Client: The target is a bacterial abasic site processing protein, with this sequence: MDGTCNFYRLKTDVRDYFDALAASEGTANTLSVEKDYAAPGKPGYVVRLENGQRVLSTMRWGFPTRKPRKRPAREGELPFLYDWWTNARNMQSNMWRTWLARPEQRCLMPFTRFAEPKASADRQGPGDTNWWFTAEDQPVPCFAGVWKVDHDHDRVYAFCTTEPNPLVAPKHPKAMPVILLAEDHERWLTAPADQVMDLLAPYPSQLIQVE

The starting design is a 67-residue minibinder: MTIVDAYVDGELLTSYESDDALEAYQAVLRVIRENNADDATVFVTDADGILWKMDYDDFVDLTEAAE

In silico complex, binder last:
């Protein structure tokens, strides 16, 4: 289990993205982001460069993979299964490195908070199923993401992962999303690959809160 | 271009790319078998650019179907 975070919240009112991230409306935004949360395979907002300008784009969260069935497909079933891989690191192949290598294939993934599941022993009642993490040092915090055009699903995106910081580690010891400092947003979107690798690091614990 | 990456315990065991899919499958399968890594996870990018995730048994089946 090398993944982290399969559920995060985001704002649906895009004016905050235009103001805080200096973004404008992007082209070919055919998906509706109707929910204030993102889940694997569902629509979300990202900010990417298009012709040198930050634009808001709609994409599906997760790089899809096809899996062979263990048994023959029955009538009405697809000949394969789909998984959605929301963490770019889980696809540690030349394909993951290809998108990271291209500044135009990087994106900012705005979030308001992200979740990790609580163990049953930590729950304080029905509906208390998640630890929630926030980064209150920024008006619109962002994960470091990559995106591609998928053969089946058009534009898809995923976040990079890193080791957990001391705040996250007791709740999820294997990984956390890469969160960017605001001053690093421009470098993530524009710099050559060898100048962004230091950004793939845990966000400082003192800048994250847990609920 | 077919790309085949094999992982054991989250670490890359081998990677091979070729315009000949069978060549790539066989090259990676040989390394898996030489290392007794039948618990490997194999990611295949096929010629259409579609990404597949397979366990060892599924990868053996793919390779045999291509022969």
């Amino acid at each position: 289990m090398d993944g982290t975070c399969n559920f995060y919240r985001l704002k649906t009112d895009v004016r905050d993205y235009f103001d805080a991230l200096a973004a404008s409306e992007g082209t070919a935004n055919t998906l509706s982001v109707e929910k204030d949360y993102a889940a694997p395979g569902k629509p979300g907002y990202v900010v990417r460069l298009e012709n040198g300008q930050r634009v808001l784009s709609t994409m599906r969260w997760g790089f899809p993979t096809r899996k062979p069935r263990k048994r023959p497909a029955r009538e009405g079933e697809l000949p394969f299964l789909y998984d959605w891989w929301t963490n770019a690191r889980n696809m540690q192949s030349n394909m993951w490195r290809t998108w990271l290598a291209r500044p135009e294939q990087r994106c900012l993934m705005p979030f308001t908070r992200f979740a990790e599941p609580k163990a049953s022993a930590d729950r304080q009642g029905p509906g208390d199923t998640n630890w929630w993490f926030t980064a209150e040092d920024q008006p619109v915090p962002c994960f470091a993401g990559v995106w591609k055009v998928d053969h089946d699903h058009d534009r898809v995106y995923a976040f990079c992962t890193t080791e957990p910081n001391p705040l996250v580690a007791p709740k999820h010891p294997k990984a956390m999303p890469v969160i960017l400092l605001a001053e690093d947003h421009e470098r993530w979107l524009t710099a050559p690959a060898d100048q962004v690798m230091d950004l793939l690091a845990p966000y400082p614990s003192q800048l994250i809160q847990v609920e | 271009m077919t790309i085949v990456d094999a992982y054991v315990d989250g670490e890359l065991l081998t990677s091979y790319e070729s315009d000949d899919a069978l060549e790539a499958y066989q090259a990676v399968l040989r390394v898996i078998r030489e290392n007794n890594a039948d618990d490997a996870t194999v990611f295949v990018t096929d010629a259409d650019g579609i990404l597949w995730k397979m366990d060892y048994d599924d990868f053996v089946d793919l390779t045999e179907a291509a022969e």

Where does it sit?

Consultant: Every structure here, and every gain, loss or tie, is a computed estimate rather than a measurement. The site spans the target's strand residues Phe63 to Lys67, Asp83 and Trp85, a helical stretch from Asn94 to Trp99, and nearby loops. The binder's fourth strand pairs with the target's Arg66 through backbone hydrogen bonds from Leu51 and Lys53. Its Asp55 and Asp58 form salt bridges with the target's Lys70.

Client: With that design as the reference, what does I3Y do?

Consultant: It makes the candidate more likely to bind, by the model. Ile3, on the binder's first strand, only grazes the target's Asn94, whereas tyrosine rests against it, probably because the ring reaches farther. The binder's Leu12 also gains contact with the target's Asn90 and Ser93. This becomes the reference.

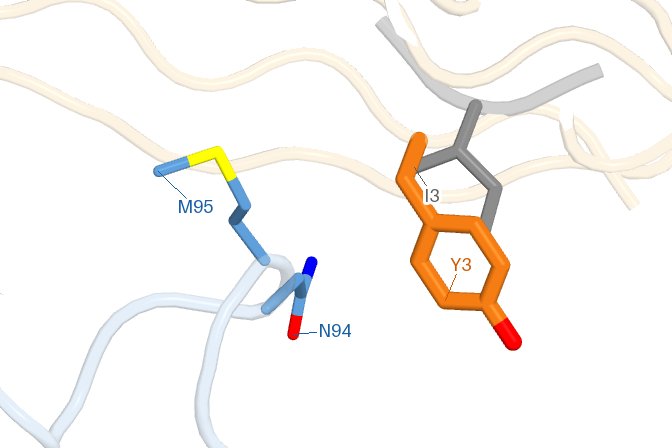
I3Y beside the target's Asn94 and Met95, with the old side chain gray, the new one orange and target residues blue. Only one of the repeated predictions is pictured each time, with dashes for its possible hydrogen bonds; the text goes by what most predictions agree on, which may be fewer bonds.

Client: And Y7K, on the same strand?

Consultant: That candidate is less likely to bind, by the model, and is dropped. The binder's Tyr7 brushes the target's Arg89, Asn90, Ser93 and Trp96. Lysine no longer reaches Trp96, and the binder's Leu12 loses its new contacts. A positive charge near Arg89 may also be unwelcome.

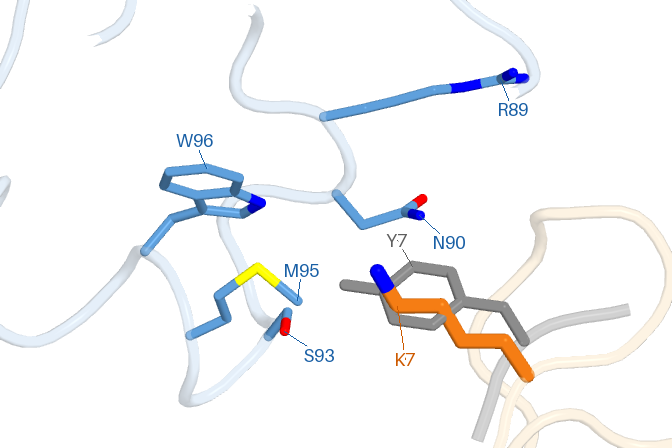
Y7K with the target's Arg89, Asn90, Ser93 and Trp96.

Client: What about G10D?

Consultant: The model finds it about as likely to bind, so the reference stays. Gly10, in a binder loop, hardly meets the target. Aspartate touches the target's Met1 and forms salt bridges with Arg89 and Lys174. Pairing charges at a surface may only repay the cost of shedding their water.

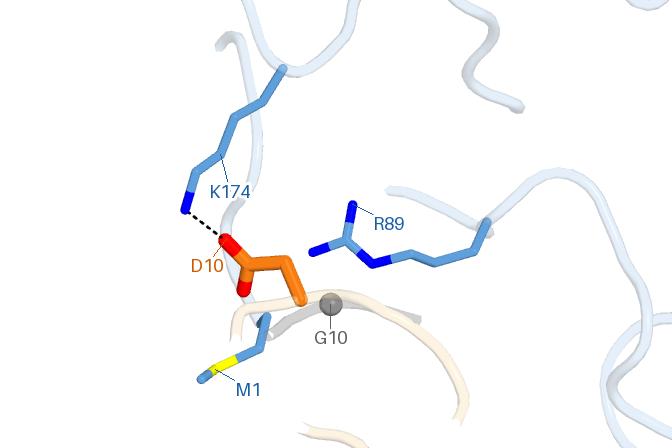
G10D with the target's Met1, Arg89 and Lys174.

Client: How does T45M fare?

Consultant: By the model, it is far more likely to bind. Thr45, on the binder's third strand, has no consistent target contact, but methionine nestles against the target's Met95 and Trp99. Its long, flexible, nonpolar side chain plausibly covers a hydrophobic patch that threonine cannot reach. The binder's Tyr3 also gains the target's Thr98, and its Tyr7 gains Trp85. The reference now carries I3Y+T45M.

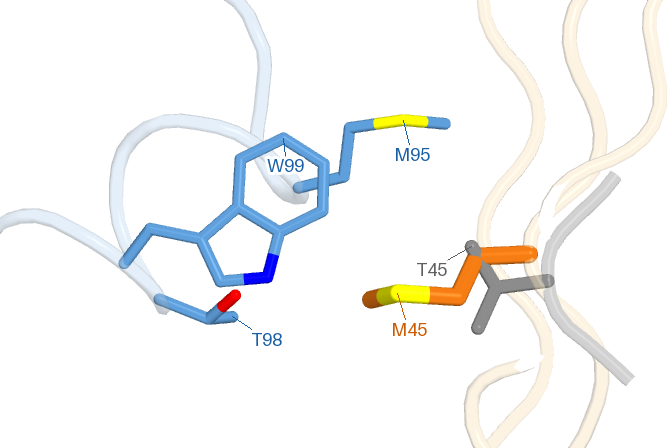
T45M with the target's Met95, Thr98 and Trp99.

Client: What happens with K53R?

Consultant: The predicted likelihood of binding is essentially unchanged, as is the reference. Like the binder's Lys53, arginine makes the backbone bond to the target's Arg66 and a salt bridge with Asp83. It gives up contact with the target's Lys67, apparently at little cost.

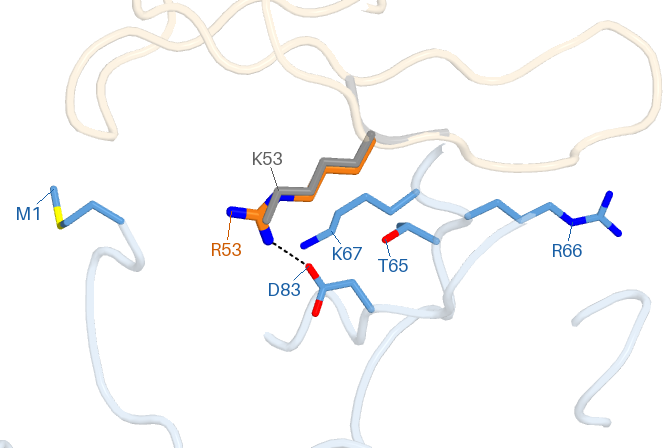
K53R with the target's Arg66, Lys67 and Asp83.

Client: And K53Y?

Consultant: It ties with the reference in the model and is not kept. Tyrosine loses the salt bridge to the target's Asp83, but lies against Met1, Thr65, Lys67 and Trp85 and retains the backbone bond. The broader contact may offset the lost charge pair.

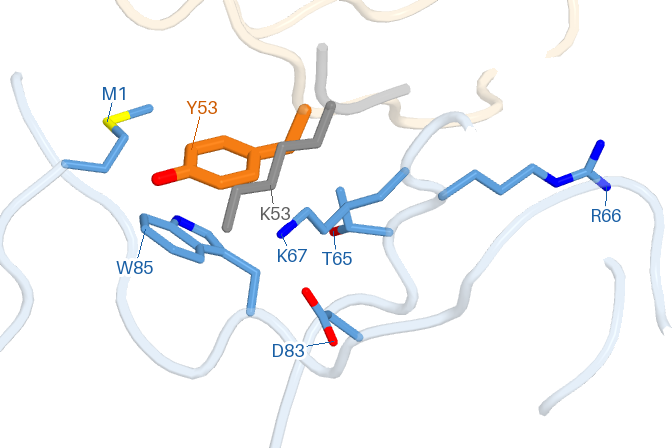
K53Y with the target's Met1, Thr65, Lys67, Asp83 and Trp85.

Client: How about E17V+F43L+I50A together?

Consultant: That combination is less likely to bind, by the model, and is set aside. On the binder's second strand, Val17 touches the target's Asn94 as glutamate does. Leu43 keeps the target's Trp85 but trades Thr65 for Met1, and Ala50 loses the target's His151 and only skims Arg66. Shrinking nonpolar side chains probably loosens the fit, though no single change can be blamed.

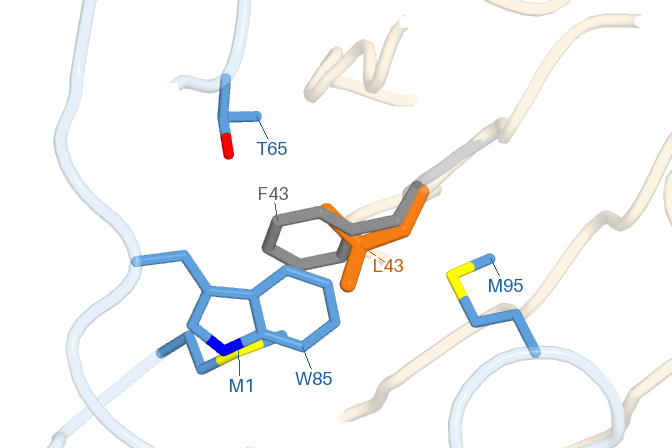
F43L with the target's Met1, Thr65, Trp85 and Met95.

Client: What does I50T do alone?

Consultant: It leaves the modelled chance of binding about level, and the reference stands. The binder's Thr50, branched like isoleucine, still leans on the target's Arg66 but loses His151, suggesting that this contact is dispensable.

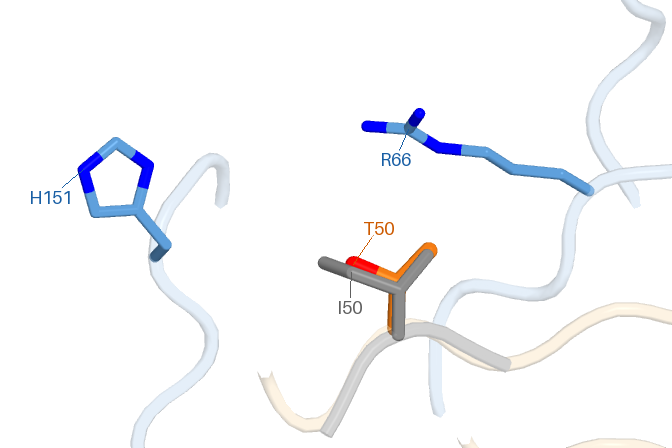
I50T with the target's Arg66 and His151.

Client: What about I50H+L51Y+K53W?

Consultant: The model makes it less likely to bind, so it goes no further. The binder adopts a different pose, without its backbone bonds to the target's Arg66. Its His50 has no lasting contact, Tyr51 meets the target's Pro117 and His172, and Trp53 meets the target's Asn6 and Phe7. In the reference, the binder's Leu51 fits against the target's Phe63, Thr65 and Trp99, and this run of bulky rings may not fit there.

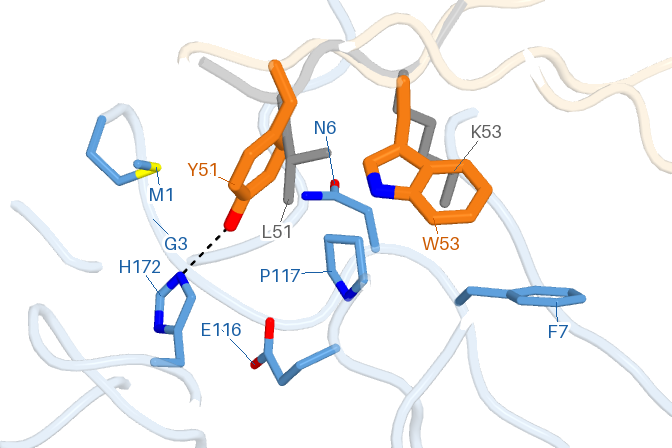
L51Y and K53W, with the old binder laid onto the new pose, near the target's Asn6, Phe7, Pro117 and His172.

Client: And Y3S+D5S+K53Q?

Consultant: This candidate is far less likely to bind, by the model, and is discarded. In the reference, the binder's Tyr3 covers the target's Asn94, Met95 and Thr98, while Asp5 hydrogen-bonds to Ser93 and touches Met95. Neither serine holds a contact, and the pose shifts. The binder's Gln53 loses the salt bridge but keeps the backbone bond and hydrogen-bonds to the target's Thr65 and Trp85. I suspect the shortened first-strand side chains, though the changes are not separated.

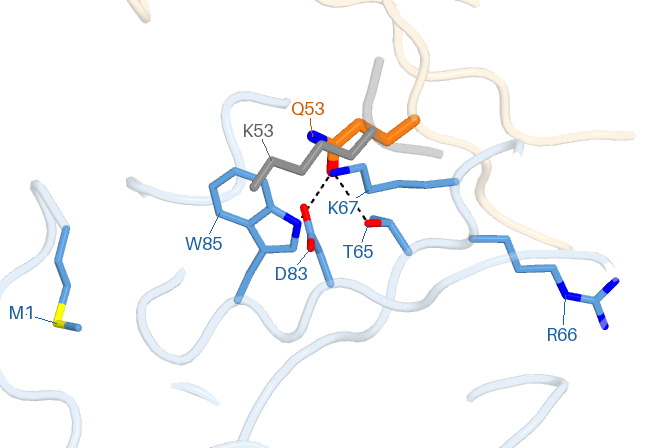
K53Q with the target's Thr65, Arg66, Lys67, Asp83 and Trp85.

Client: What comes of G10A?

Consultant: Binding is about equally likely in the model, so glycine stays. Both binder residues make a backbone hydrogen bond to the target's Arg89. Alanine adds contact with the target's Asp2 and Arg89, perhaps too little to matter.

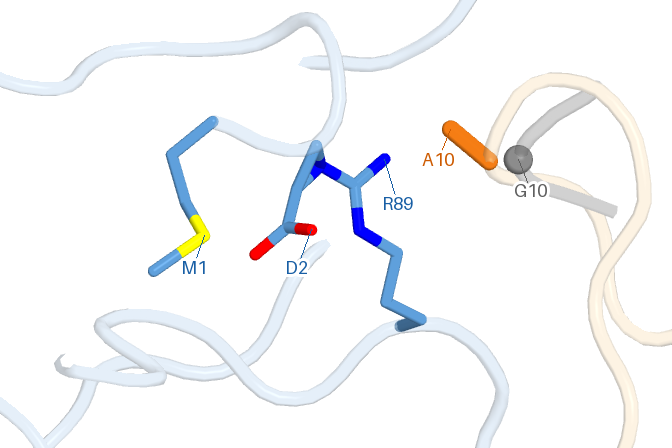
G10A with the target's Met1, Asp2 and Arg89.

Client: And L12I?

Consultant: The model sees no real difference, and the reference holds. Leu12, on the binder's second strand, lies across the target's Asn90, Gln92 and Ser93. Isoleucine loses Asn90, but its similar nonpolar bulk seems to serve as well.

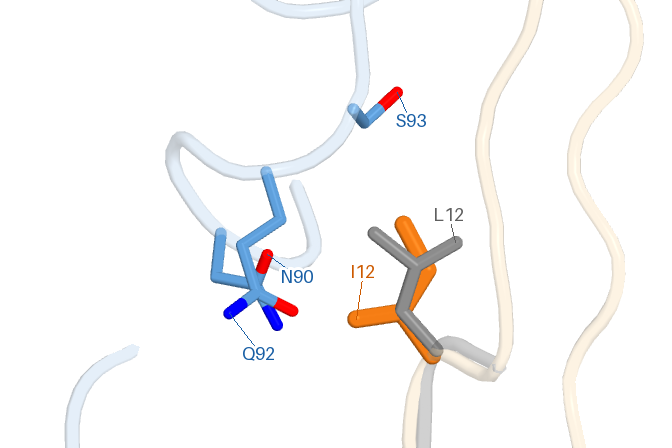
L12I with the target's Asn90, Gln92 and Ser93.

Client: How does Y3I+M45G+T63V compare?

Consultant: It is less likely to bind, by the model, and is not adopted. The binder's Ile3 keeps the target's Asn94 and Met95 but loses Thr98, while Gly45 loses Trp99 and scarcely reaches Met95. Position 63, on the binder's second helix, makes no regular contact either way. Uncovering the target's helix is the likely cost, consistent with the earlier single changes at positions 3 and 45.

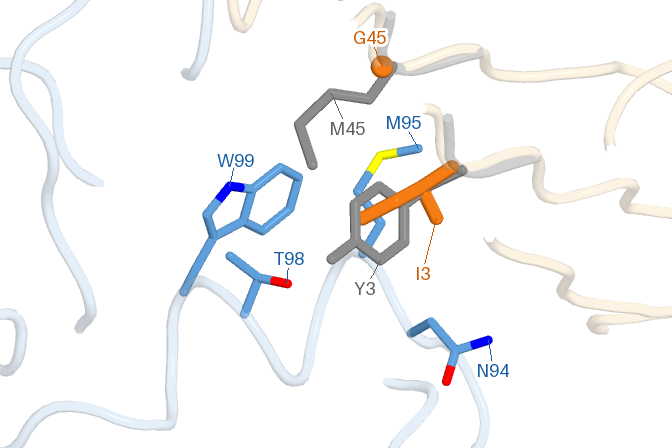
Y3I and M45G with the target's Asn94, Met95, Thr98 and Trp99.

Client: What about G10D+Q26R+M54Y?

Consultant: By the model, this candidate is more likely to bind, and all three changes enter the reference. The binder's Asp10 replaces glycine's backbone bond to the target's Arg89 with a salt bridge and hydrogen-bonds to the backbone of Gly3, although it sits near the like-charged Asp2. The binder's Tyr54 rests on the target's Pro68, as methionine does, and rings often stack well on proline. Position 26, on the binder's first helix, has no stable target contact before or after. G10D alone is neutral on an earlier reference, so the contacts do not settle which change deserves credit.

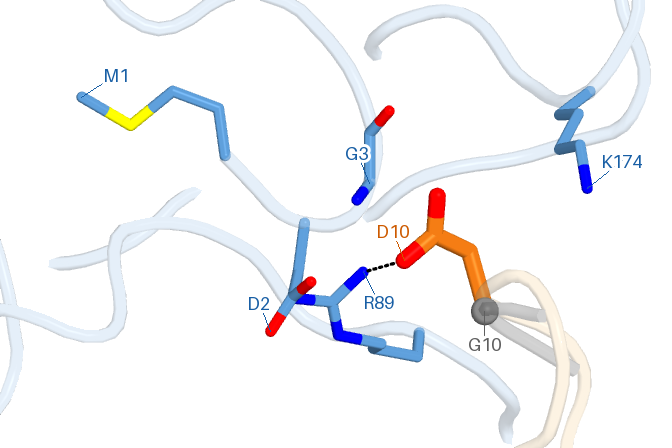
G10D with the target's Asp2, Gly3, Arg89 and Lys174.

Client: And D10E on that reference?

Consultant: It is neither more nor less likely to bind, by the model, so aspartate stays. The binder's Glu10 keeps the salt bridge to the target's Arg89, adds a backbone bond to it, and exchanges the Asp2 and Gly3 contacts for Met1. Either length of acid seems to fit.

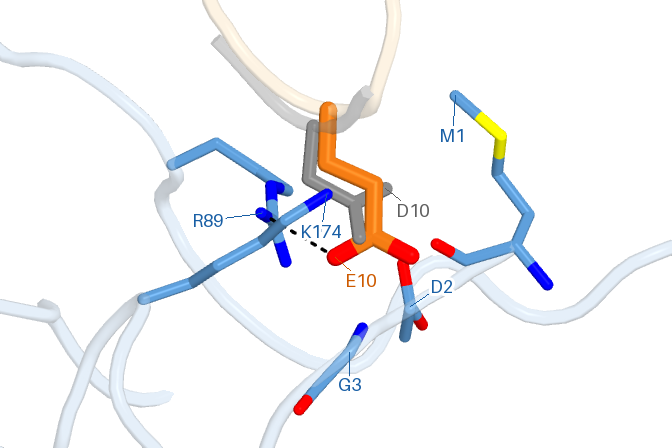
D10E with the target's Met1, Asp2, Gly3 and Arg89.

Client: What does D9G+L12Q+D58S do?

Consultant: It leaves the design less likely to bind, by the model, and the reference is retained. The binder's Gly9 lacks aspartate's backbone bond to the target's Lys174, and Gln12 keeps Asn90 but loses Gln92 and Ser93. The binder's Ser58 forfeits the salt bridge to the target's Lys70 and most contact with Pro68. Any of these losses could contribute.

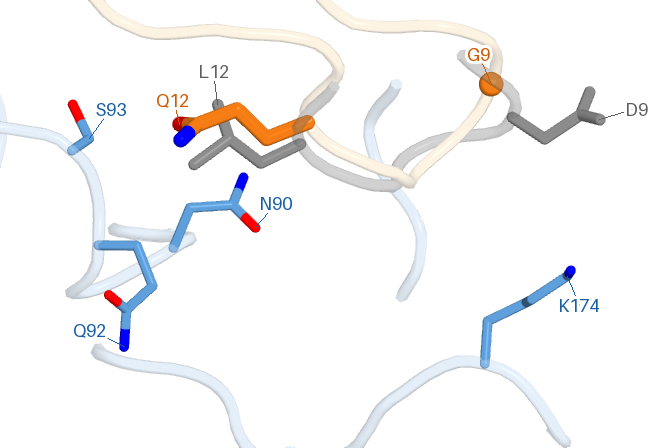
L12Q and D9G with the target's Asn90, Gln92, Ser93 and Lys174.

Client: And L12W?

Consultant: The modelled prospect of binding is much the same, so leucine stays. The binder's Trp12 touches the target's Asn90 and Gln92 but loses Ser93. This spot appears to have room for a large ring without rewarding it.

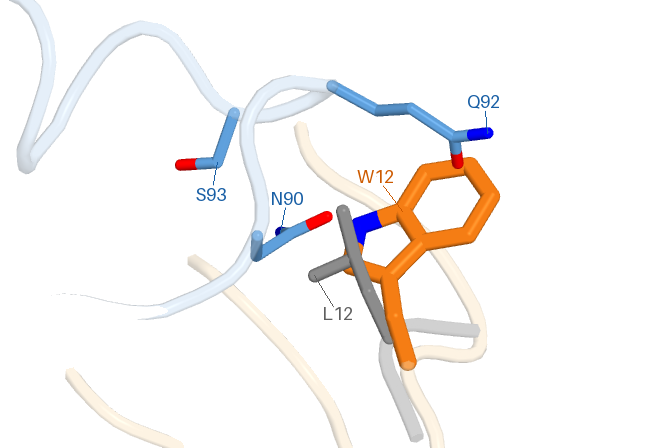
L12W with the target's Asn90, Gln92 and Ser93.

Client: Which design is best overall?

Consultant: The one carrying I3Y+G10D+Q26R+T45M+M54Y. By the model, it is far more likely to bind than the starting design, and its interface is predicted with confidence. Its sequence is: MTYVDAYVDDELLTSYESDDALEAYRAVLRVIRENNADDATVFVMDADGILWKYDYDDFVDLTEAAE

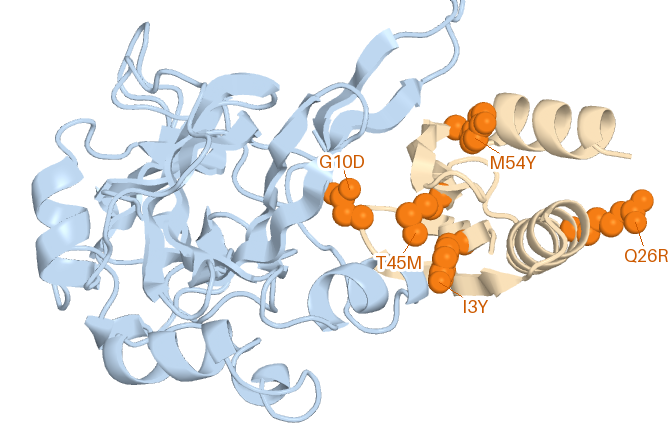
The whole final complex, with the target pale blue, the binder pale orange and side chains that differ from the start as orange spheres.

Client: So what does this target want from a binder?

Consultant: The predictions chiefly favor covering its helical stretch. That means a long nonpolar side chain such as methionine at binder position 45, against the target's Met95 and Trp99, and tyrosine at position 3, over Asn94, Met95 and Thr98. Each helps as a single change. Tyrosine is also preferred to lysine at binder position 7, beside the target's Trp85 and Arg89.

The favored designs keep the binder's fourth strand paired with the target's Arg66, with Leu51 and Phe43 fitted against Thr65. They also keep the binder's Asp5 near the target's Ser93, its Asp9 near Lys174, its Tyr54 or Met54 on Pro68, and its Asp55 and Asp58 facing Lys70. None of these is examined alone, so their individual worth is uncertain.

Other binder positions are forgiving. Position 53 accepts lysine, arginine or tyrosine, position 50 isoleucine or threonine, and position 12 leucine, isoleucine or tryptophan. Position 10 tolerates glycine, alanine or an acid, and a new salt bridge there is not enough by itself. The predictions argue against crowding the paired strand with several bulky rings, and against trimming several contacting side chains at once, especially those facing the target's helix.